# Substitutions in a nanobody against a prophage pi2 protein

The target is the prophage pi2 protein from Cellulosilyticum, or possibly one domain of it: MRLITPIYFASKTYSTDEAGDQVIEEKLRKVLSNKKSVGTNEFYQAHTAGMKPEFKIEVRKFDYKGEDKVIVDNVSYKIIRTYDNQSGFLELTLEGDVHVGS

The starting binder is a nanobody of 119 residues: QVKLQESGGGLVQPGGSLRLSCASSVPISSFLFMGWYRQAPGKQRELVAGISSYGSTMYADSVKGRFTISRDDAKNTVFLQMNSLTTEDTAVYYCNADLYVRGTLYQYWGQGTQVTVSS

Structure prediction before any mutation:
Amino acid sequence: MRLITPIYFASKTYSTDEAGDQVIEEKLRKVLSNKKSVGTNEFYQAHTAGMKPEFKIEVRKFDYKGEDKVIVDNVSYKIIRTYDNQSGFLELTLEGDVHVGS
Amino acid sequence: QVKLQESGGGLVQPGGSLRLSCASSVPISSFLFMGWYRQAPGKQRELVAGISSYGSTMYADSVKGRFTISRDDAKNTVFLQMNSLTTEDTAVYYCNADLYVRGTLYQYWGQGTQVTVSS
Repeated sequence: MRLITPIYFASKTYSTDEAGDQVIEEKLRKVLSNKKSVGTNEFYQAHTAGMKPEFKIEVRKFDYKGEDKVIVDNVSYKIIRTYDNQSGFLELTLEGDVHVGS
Repeated sequence: QVKLQESGGGLVQPGGSLRLSCASSVPISSFLFMGWYRQAPGKQRELVAGISSYGSTMYADSVKGRFTISRDDAKNTVFLQMNSLTTEDTAVYYCNADLYVRGTLYQYWGQGTQVTVSS
């Protein structure tokens, strides 16, 4: 399997407007990933059944900076687990996120 | 309306070169990311090369060292220089642009241009 699936890691940046109120902005950073074949099939079936899907992707360990949100195929997912398989890759477990950004 | 128009595809012999162009109807500085994808018959579309609004580039492993992506903001155009072509590079090449506005990611695609590498 090769790193061919583009994803965006999402992180928040904070600033202050002229009234002194906090402003929160999302910054996106694109990297390449590998979808795990087992998680892909289970993901599609859970989506059809209206369940929260879980599936796994791999990224280079260097490409992960501790984000808790990822966008895959224009769908937002929460990163609920990380696993370092000690091969230079990090396995991320993704859960479907029903939150629309606020 | 965002429109992306590819050009520069064609037939080339192995070891040859082609330069693809993607012209945008809007300033390319407005996109978060622009890139080239390719799809061969019976295969999934894959990202080949991409460039961010501030010039950072990325490449699929299969093309590193052979392909170069660049941008010309004054011409609203992104280029893909393809060198040392092999028959495995034969595919339809699609231009893509990502726009991120108020929390929503929009993707735009060109119609594609055929690249055929054949002896």

Residues are numbered sequentially along each chain, without an antibody numbering scheme. Every structure and binding effect described here is a computed prediction, not a measurement.

The site lies mainly on the target's strands. The nanobody's CDR1 loop meets target Tyr8, Leu28 and Lys30, while CDR2 lies against target Lys30, Val31 and Leu32. CDR3 reaches target Tyr8, Glu26, Leu28 and Lys30, and the framework covers target Pro6 and Leu32. Each candidate is built from the best design so far, called the reference, and compared with it. All substitutions are in the binder.

## Gln107 to His

For Gln107 to His, the model expects binding to rise. In CDR3, the glutamine only grazes Asn74, on a loop of the target, whereas the histidine forms a hydrogen bond with it. The rigid imidazole ring probably presents its polar atoms more steadily than a flexible amide does. This candidate becomes the reference.

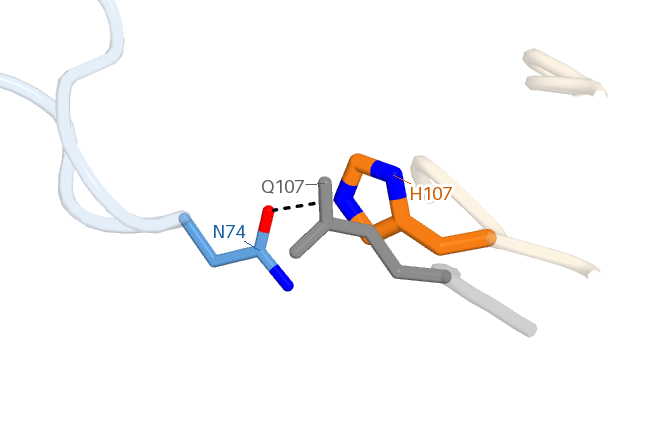
Gln107 to His beside target Asn74, with the old side chain gray, the new one orange and the target's residues blue. These views use one predicted model apiece and draw its polar contacts as dashes; the text counts only contacts that most of the models share.

## Tyr100 to Val

With Tyr100 to Val, the binder is expected to bind far less tightly. This CDR3 tyrosine donates a hydrogen bond to target Glu26 and packs against both Glu26 and Leu28. Valine is much shorter and has no hydroxyl, which may explain why the candidate has no reliable bound structure. Tyr100 stays.

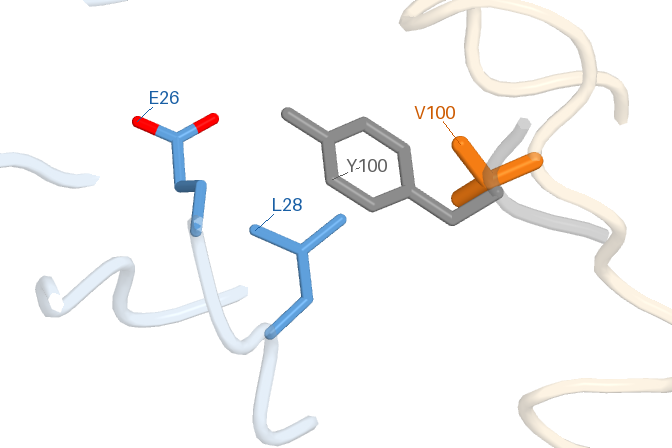
Tyr100 to Val, with target Glu26 and Leu28.

## Leu105 to Ile

The Leu105 to Ile variant is predicted to associate about as readily as the reference. Like leucine, isoleucine at this CDR3 position rests on target Tyr8. It adds packing against target Leu28 and a backbone hydrogen bond to target Asn74, but binder His107 loses its own bond to Asn74. The gains and the loss appear to cancel, and Leu105 is retained.

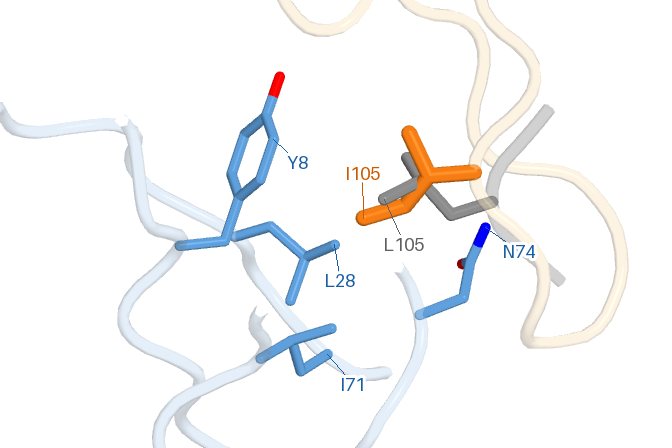
Leu105 to Ile, with target Tyr8, Leu28, Ile71 and Asn74.

## Tyr100 to Ala

The model estimates that Tyr100 to Ala greatly diminishes binding. A methyl group can replace neither the hydrogen bond to target Glu26 nor the ring's cover over target Leu28, and no dependable complex emerges. The substitution is discarded.

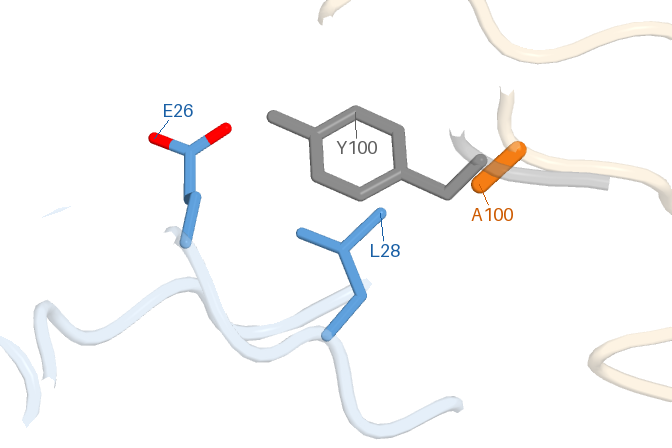
Tyr100 to Ala, with target Glu26 and Leu28.

## Phe33 to Leu

Introduce Phe33 to Leu and the prediction is a steep decline in binding. In CDR1, the phenylalanine lies against target Lys30, whose long side chain suits an aromatic face. Leucine is hydrophobic too, but leaves the binder's placement uncertain, suggesting that the flat ring matters. Phe33 remains.

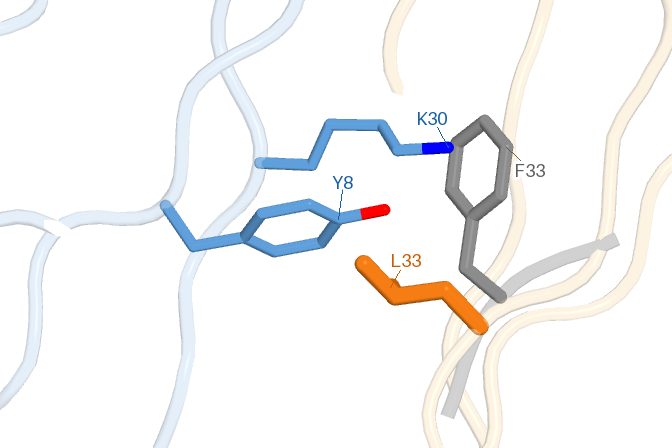
Phe33 to Leu, with target Tyr8 and Lys30.

## Tyr100 to Leu

For Tyr100 to Leu, the model expects binding to fall sharply. Leucine offers more nonpolar surface than valine or alanine, yet it too yields no trustworthy complex. Hydrophobic bulk alone seems unable to replace a ring that packs on target Leu28 while bonding to target Glu26. The reference is unchanged.

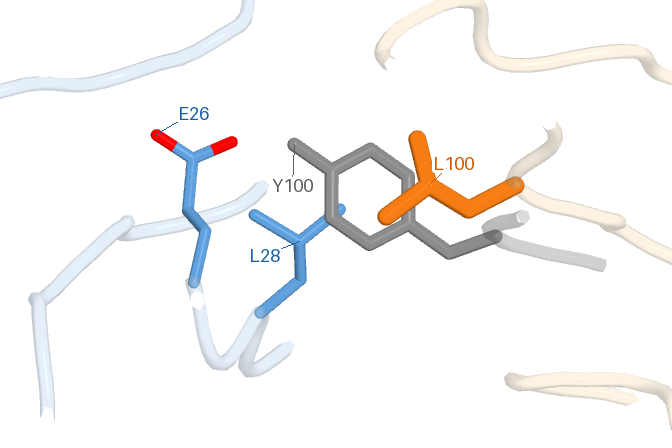
Tyr100 to Leu, with target Glu26 and Leu28.

## Phe33 to Tyr

With Phe33 to Tyr, the binder is expected to bind less tightly. The ring still packs against target Lys30 and now touches target Tyr8 as well, so the contacts do not explain the decline. One possibility is that the added hydroxyl is costly to bury. The loss is milder than with leucine, consistent with a preference for a ring, but Phe33 is kept.

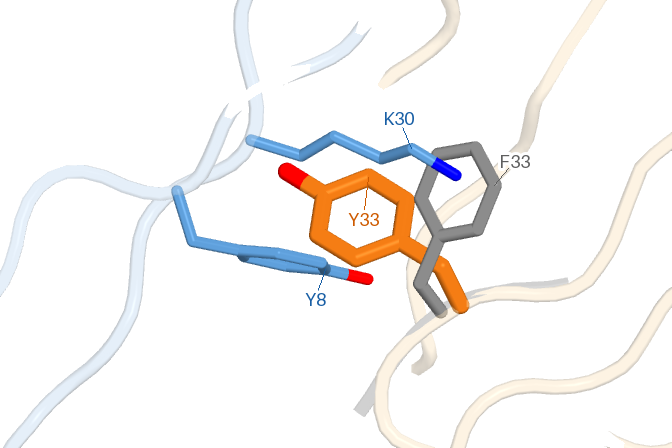
Phe33 to Tyr, with target Tyr8 and Lys30.

## Leu32 to Trp

The Leu32 to Trp variant is predicted to associate far less readily than the reference. The binder's Leu32, in CDR1, packs against target Tyr8 and Leu28. With tryptophan there is no convincing bound arrangement, perhaps because the indole is too large for this patch. The candidate is set aside.

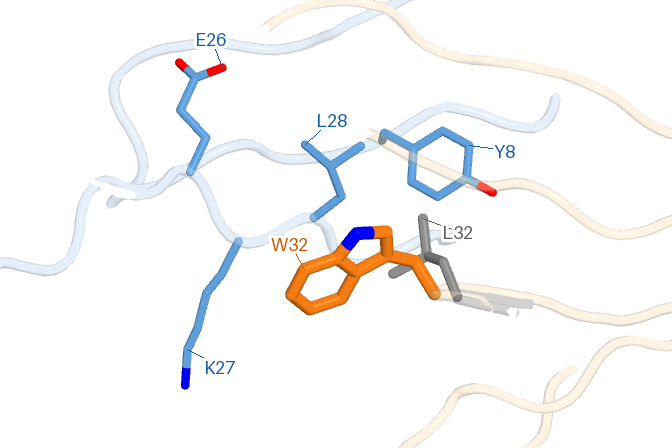
Binder Leu32 to Trp, with target Tyr8, Glu26, Lys27 and Leu28.

## Asn96 to Phe

The model estimates that Asn96 to Phe severely weakens binding. The asparagine, at the base of CDR3, only brushes target Lys30, yet replacing it leaves the complex poorly defined. So faint a contact cannot account for the result, although a bulky ring might crowd neighboring binder residues. Asn96 is retained.

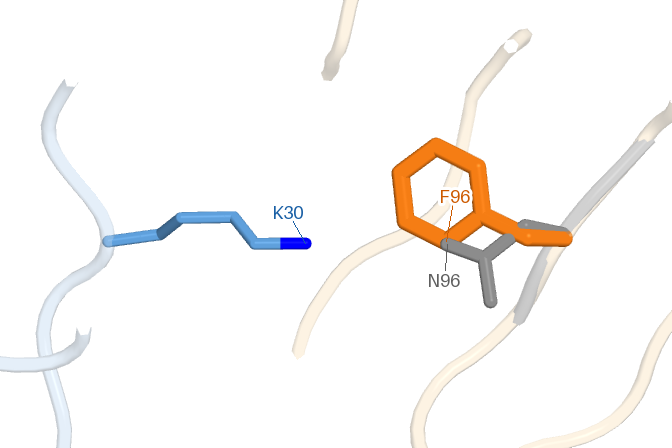
Asn96 to Phe near target Lys30, with the variant laid onto the earlier design's pose.

## Leu32 to Ile

Introduce Leu32 to Ile and the prediction is an improvement in binding. The isoleucine packs against the same target residues, Tyr8 and Leu28, so no new partner explains the gain. It preserves size and hydrophobicity while moving the branch closer to the backbone, which may give a snugger fit. This candidate, carrying Ile32 and His107, becomes the reference.

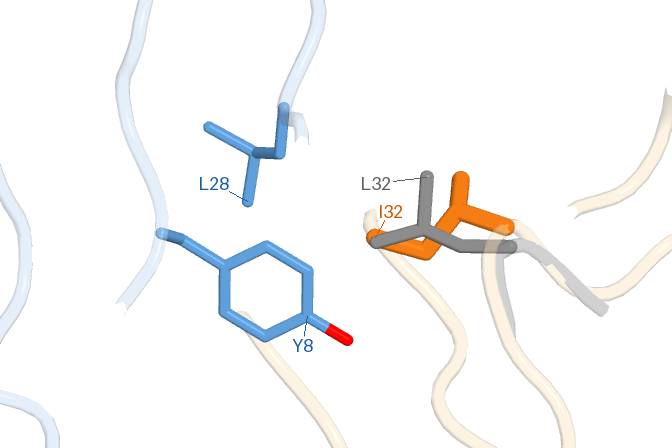
Binder Leu32 to Ile, with target Tyr8 and Leu28.

## Leu105 to Met

For Leu105 to Met, the model expects binding to fall. Methionine keeps the packing on target Tyr8, and binder Tyr100 even gains a contact with target Ile71. The contacts therefore offer no explanation, though a flexible, unbranched chain may cost more to immobilize than leucine or isoleucine. Leu105 stays.

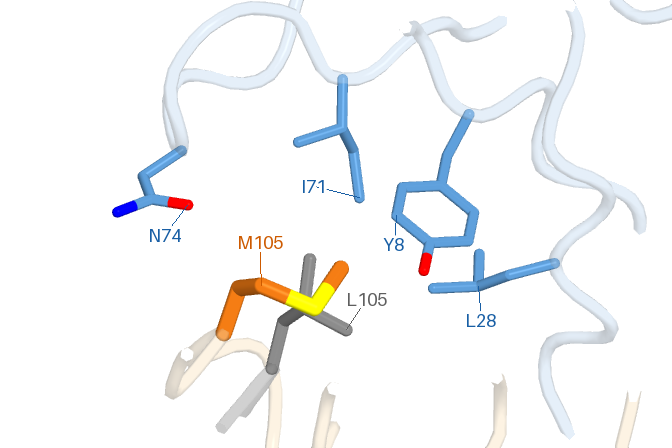
Leu105 to Met, with target Tyr8, Leu28, Ile71 and Asn74.

## Tyr100 to Asp

With Tyr100 to Asp, the binder is expected to bind much less tightly, and its position on the target becomes uncertain. Aspartate removes the ring that covers target Leu28 and would put a negative charge near target Glu26. Repulsion may contribute, but the uncharged replacements also fare badly, so losing the tyrosine is the likelier common cause. The reference stands.

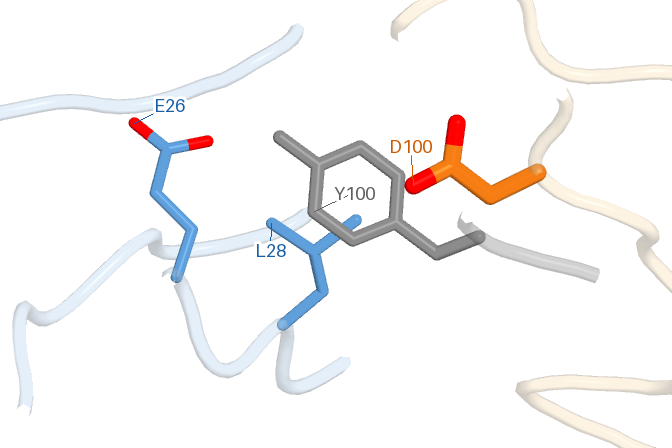
Tyr100 to Asp, with target Glu26 and Leu28.

## Ile32 to Tyr and Phe33 to Ala

The variant combining Ile32 to Tyr with Phe33 to Ala is predicted to associate far less readily than the reference. It puts a large ring where isoleucine meets target Tyr8 and Leu28, and removes the ring that lies on target Lys30. No reliable complex results. Either substitution could be responsible, and their effects cannot be separated here. Neither is carried forward.

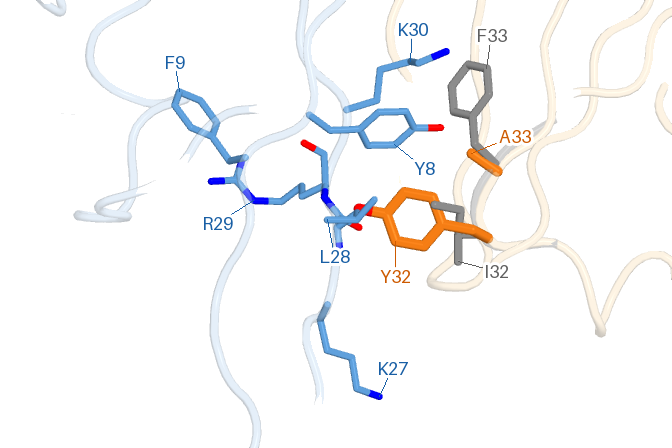
Ile32 to Tyr and Phe33 to Ala, laid onto the earlier design's pose, with target residues including Tyr8, Leu28 and Lys30.

## Asn96 to Tyr

The model estimates that Asn96 to Tyr diminishes binding. Like asparagine, the tyrosine makes only glancing contact with target Lys30. Elsewhere, binder His107 gains packing on target Asn74, but framework Tyr37 loses a hydrogen bond that it makes to Lys30 in the reference. Both aromatic substitutions may disturb the surroundings of that lysine, though why tyrosine does less harm than phenylalanine is unclear. Asn96 remains.

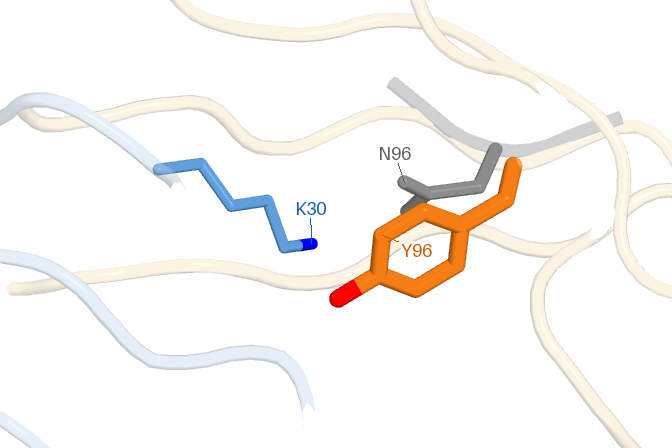
Asn96 to Tyr, with target Lys30.

## Ile32 to Lys

Introduce Ile32 to Lys and the prediction is a large decline in binding, with no well-defined complex. A compact nonpolar side chain on target Tyr8 and Leu28 gives way to a long, charged one. Taking that charge out of water onto a hydrophobic patch is probably unfavorable. Ile32 is kept.

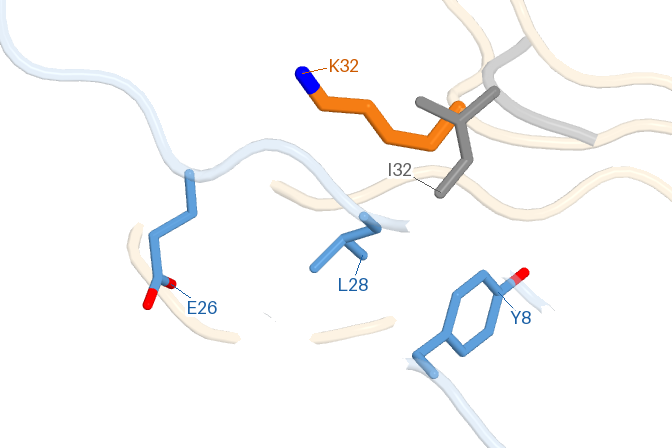
Ile32 to Lys, with target Tyr8, Glu26 and Leu28.

## Asp98 to Ile

For Asp98 to Ile, the model expects binding to drop steeply. This CDR3 aspartate forms a salt bridge with target Lys30, and both packs against and hydrogen bonds to target Tyr8. Isoleucine can make neither polar interaction, the likely reason that the binder finds no credible placement. Asp98 stays.

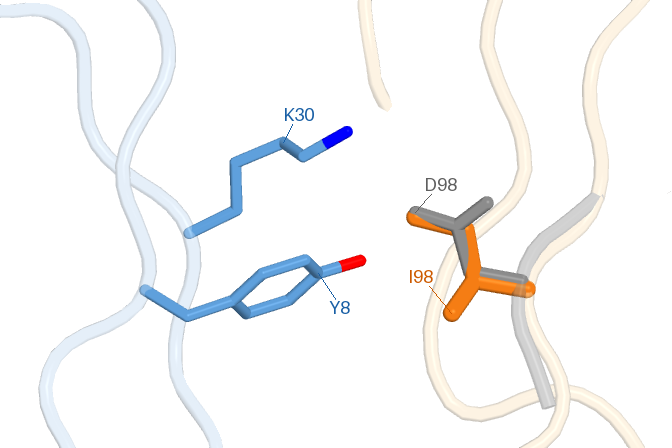
Asp98 to Ile, laid onto the earlier design's pose, with target Tyr8 and Lys30.

## Met58 to Leu

With Met58 to Leu, the binder is expected to bind more tightly. Both side chains, at this CDR2 position, pack against target Lys30, Val31 and Leu32, so the contacts alone do not distinguish them. Leucine may cover this largely nonpolar stretch of strand while giving up less conformational freedom. The candidate becomes the reference.

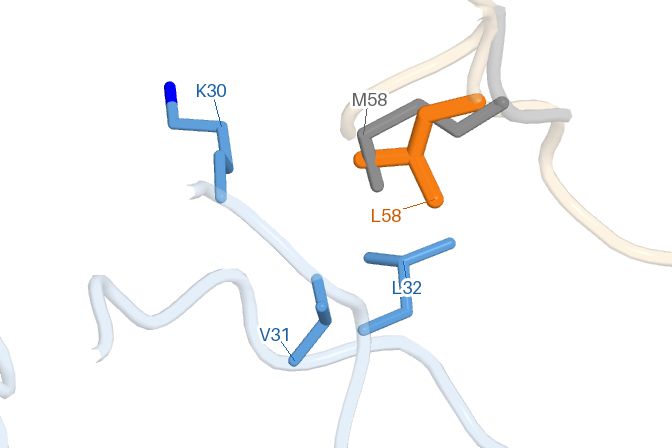
Met58 to Leu, with target Lys30, Val31 and Leu32.

## Tyr54 to Glu and Thr57 to Pro

The variant combining Tyr54 to Glu with Thr57 to Pro, both in CDR2, is predicted to associate more readily than the reference. Where the tyrosine packs against target Lys27, the glutamate forms a salt bridge with it. Neither threonine nor proline at position 57 touches the target consistently, though proline could stiffen the loop. Framework Tyr37 also regains its packing on target Pro6, a contact present in the starting design. Charge pairing is a plausible cause of the gain, but neither substitution is tested alone, so the credit belongs to the pair. Both are carried forward.

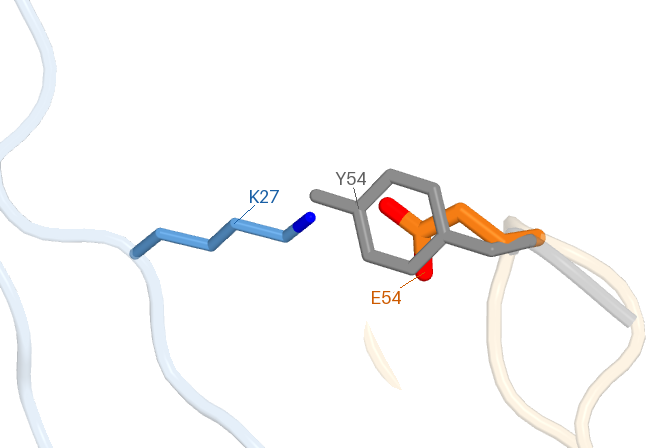
Tyr54 to Glu, with target Lys27.

## The resulting design

The best design overall carries Leu32 to Ile, Tyr54 to Glu, Thr57 to Pro, Met58 to Leu and Gln107 to His. It is predicted to bind far better than the starting nanobody, and its interface is modelled with confidence.

Its sequence is: QVKLQESGGGLVQPGGSLRLSCASSVPISSFIFMGWYRQAPGKQRELVAGISSEGSPLYADSVKGRFTISRDDAKNTVFLQMNSLTTEDTAVYYCNADLYVRGTLYHYWGQGTQVTVSS

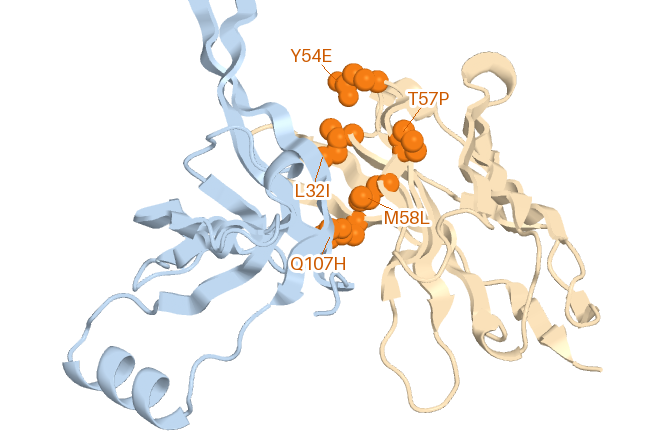
The whole final complex, with the target pale blue, the binder pale orange and the side chains that differ from the start shown as orange spheres.

## What the target asks of a binder

The predictions favor an interface built on binder positions 32, 33, 98 and 100. Position 32 calls for a medium-sized aliphatic side chain against target Tyr8 and Leu28, preferably isoleucine. Position 33 favors phenylalanine against target Lys30, and position 98 an aspartate that links Lys30 and Tyr8. Position 100 favors tyrosine, which bonds to target Glu26 while covering Leu28.

Around this core, the predictions favor leucine at binder position 58 over target Lys30 to Leu32, leucine or isoleucine at 105 on target Tyr8, and histidine at 107 for target Asn74. Glu54, facing target Lys27, is supported only in combination with Pro57. The framework contributes too, with Tyr37 meeting target Pro6 and Lys30, and Leu47 meeting target Leu32. Binder Asp61 forms a salt bridge with target Arg60, while binder Lys64 leaves a like charge near that arginine. None of these framework positions is tested.

The predictions argue against tryptophan or lysine at binder position 32, leucine or tyrosine at 33, aromatic rings at 96 and methionine at 105. They also strongly disfavor replacing Asp98 with a nonpolar residue such as isoleucine, or Tyr100 with an aliphatic residue or aspartate.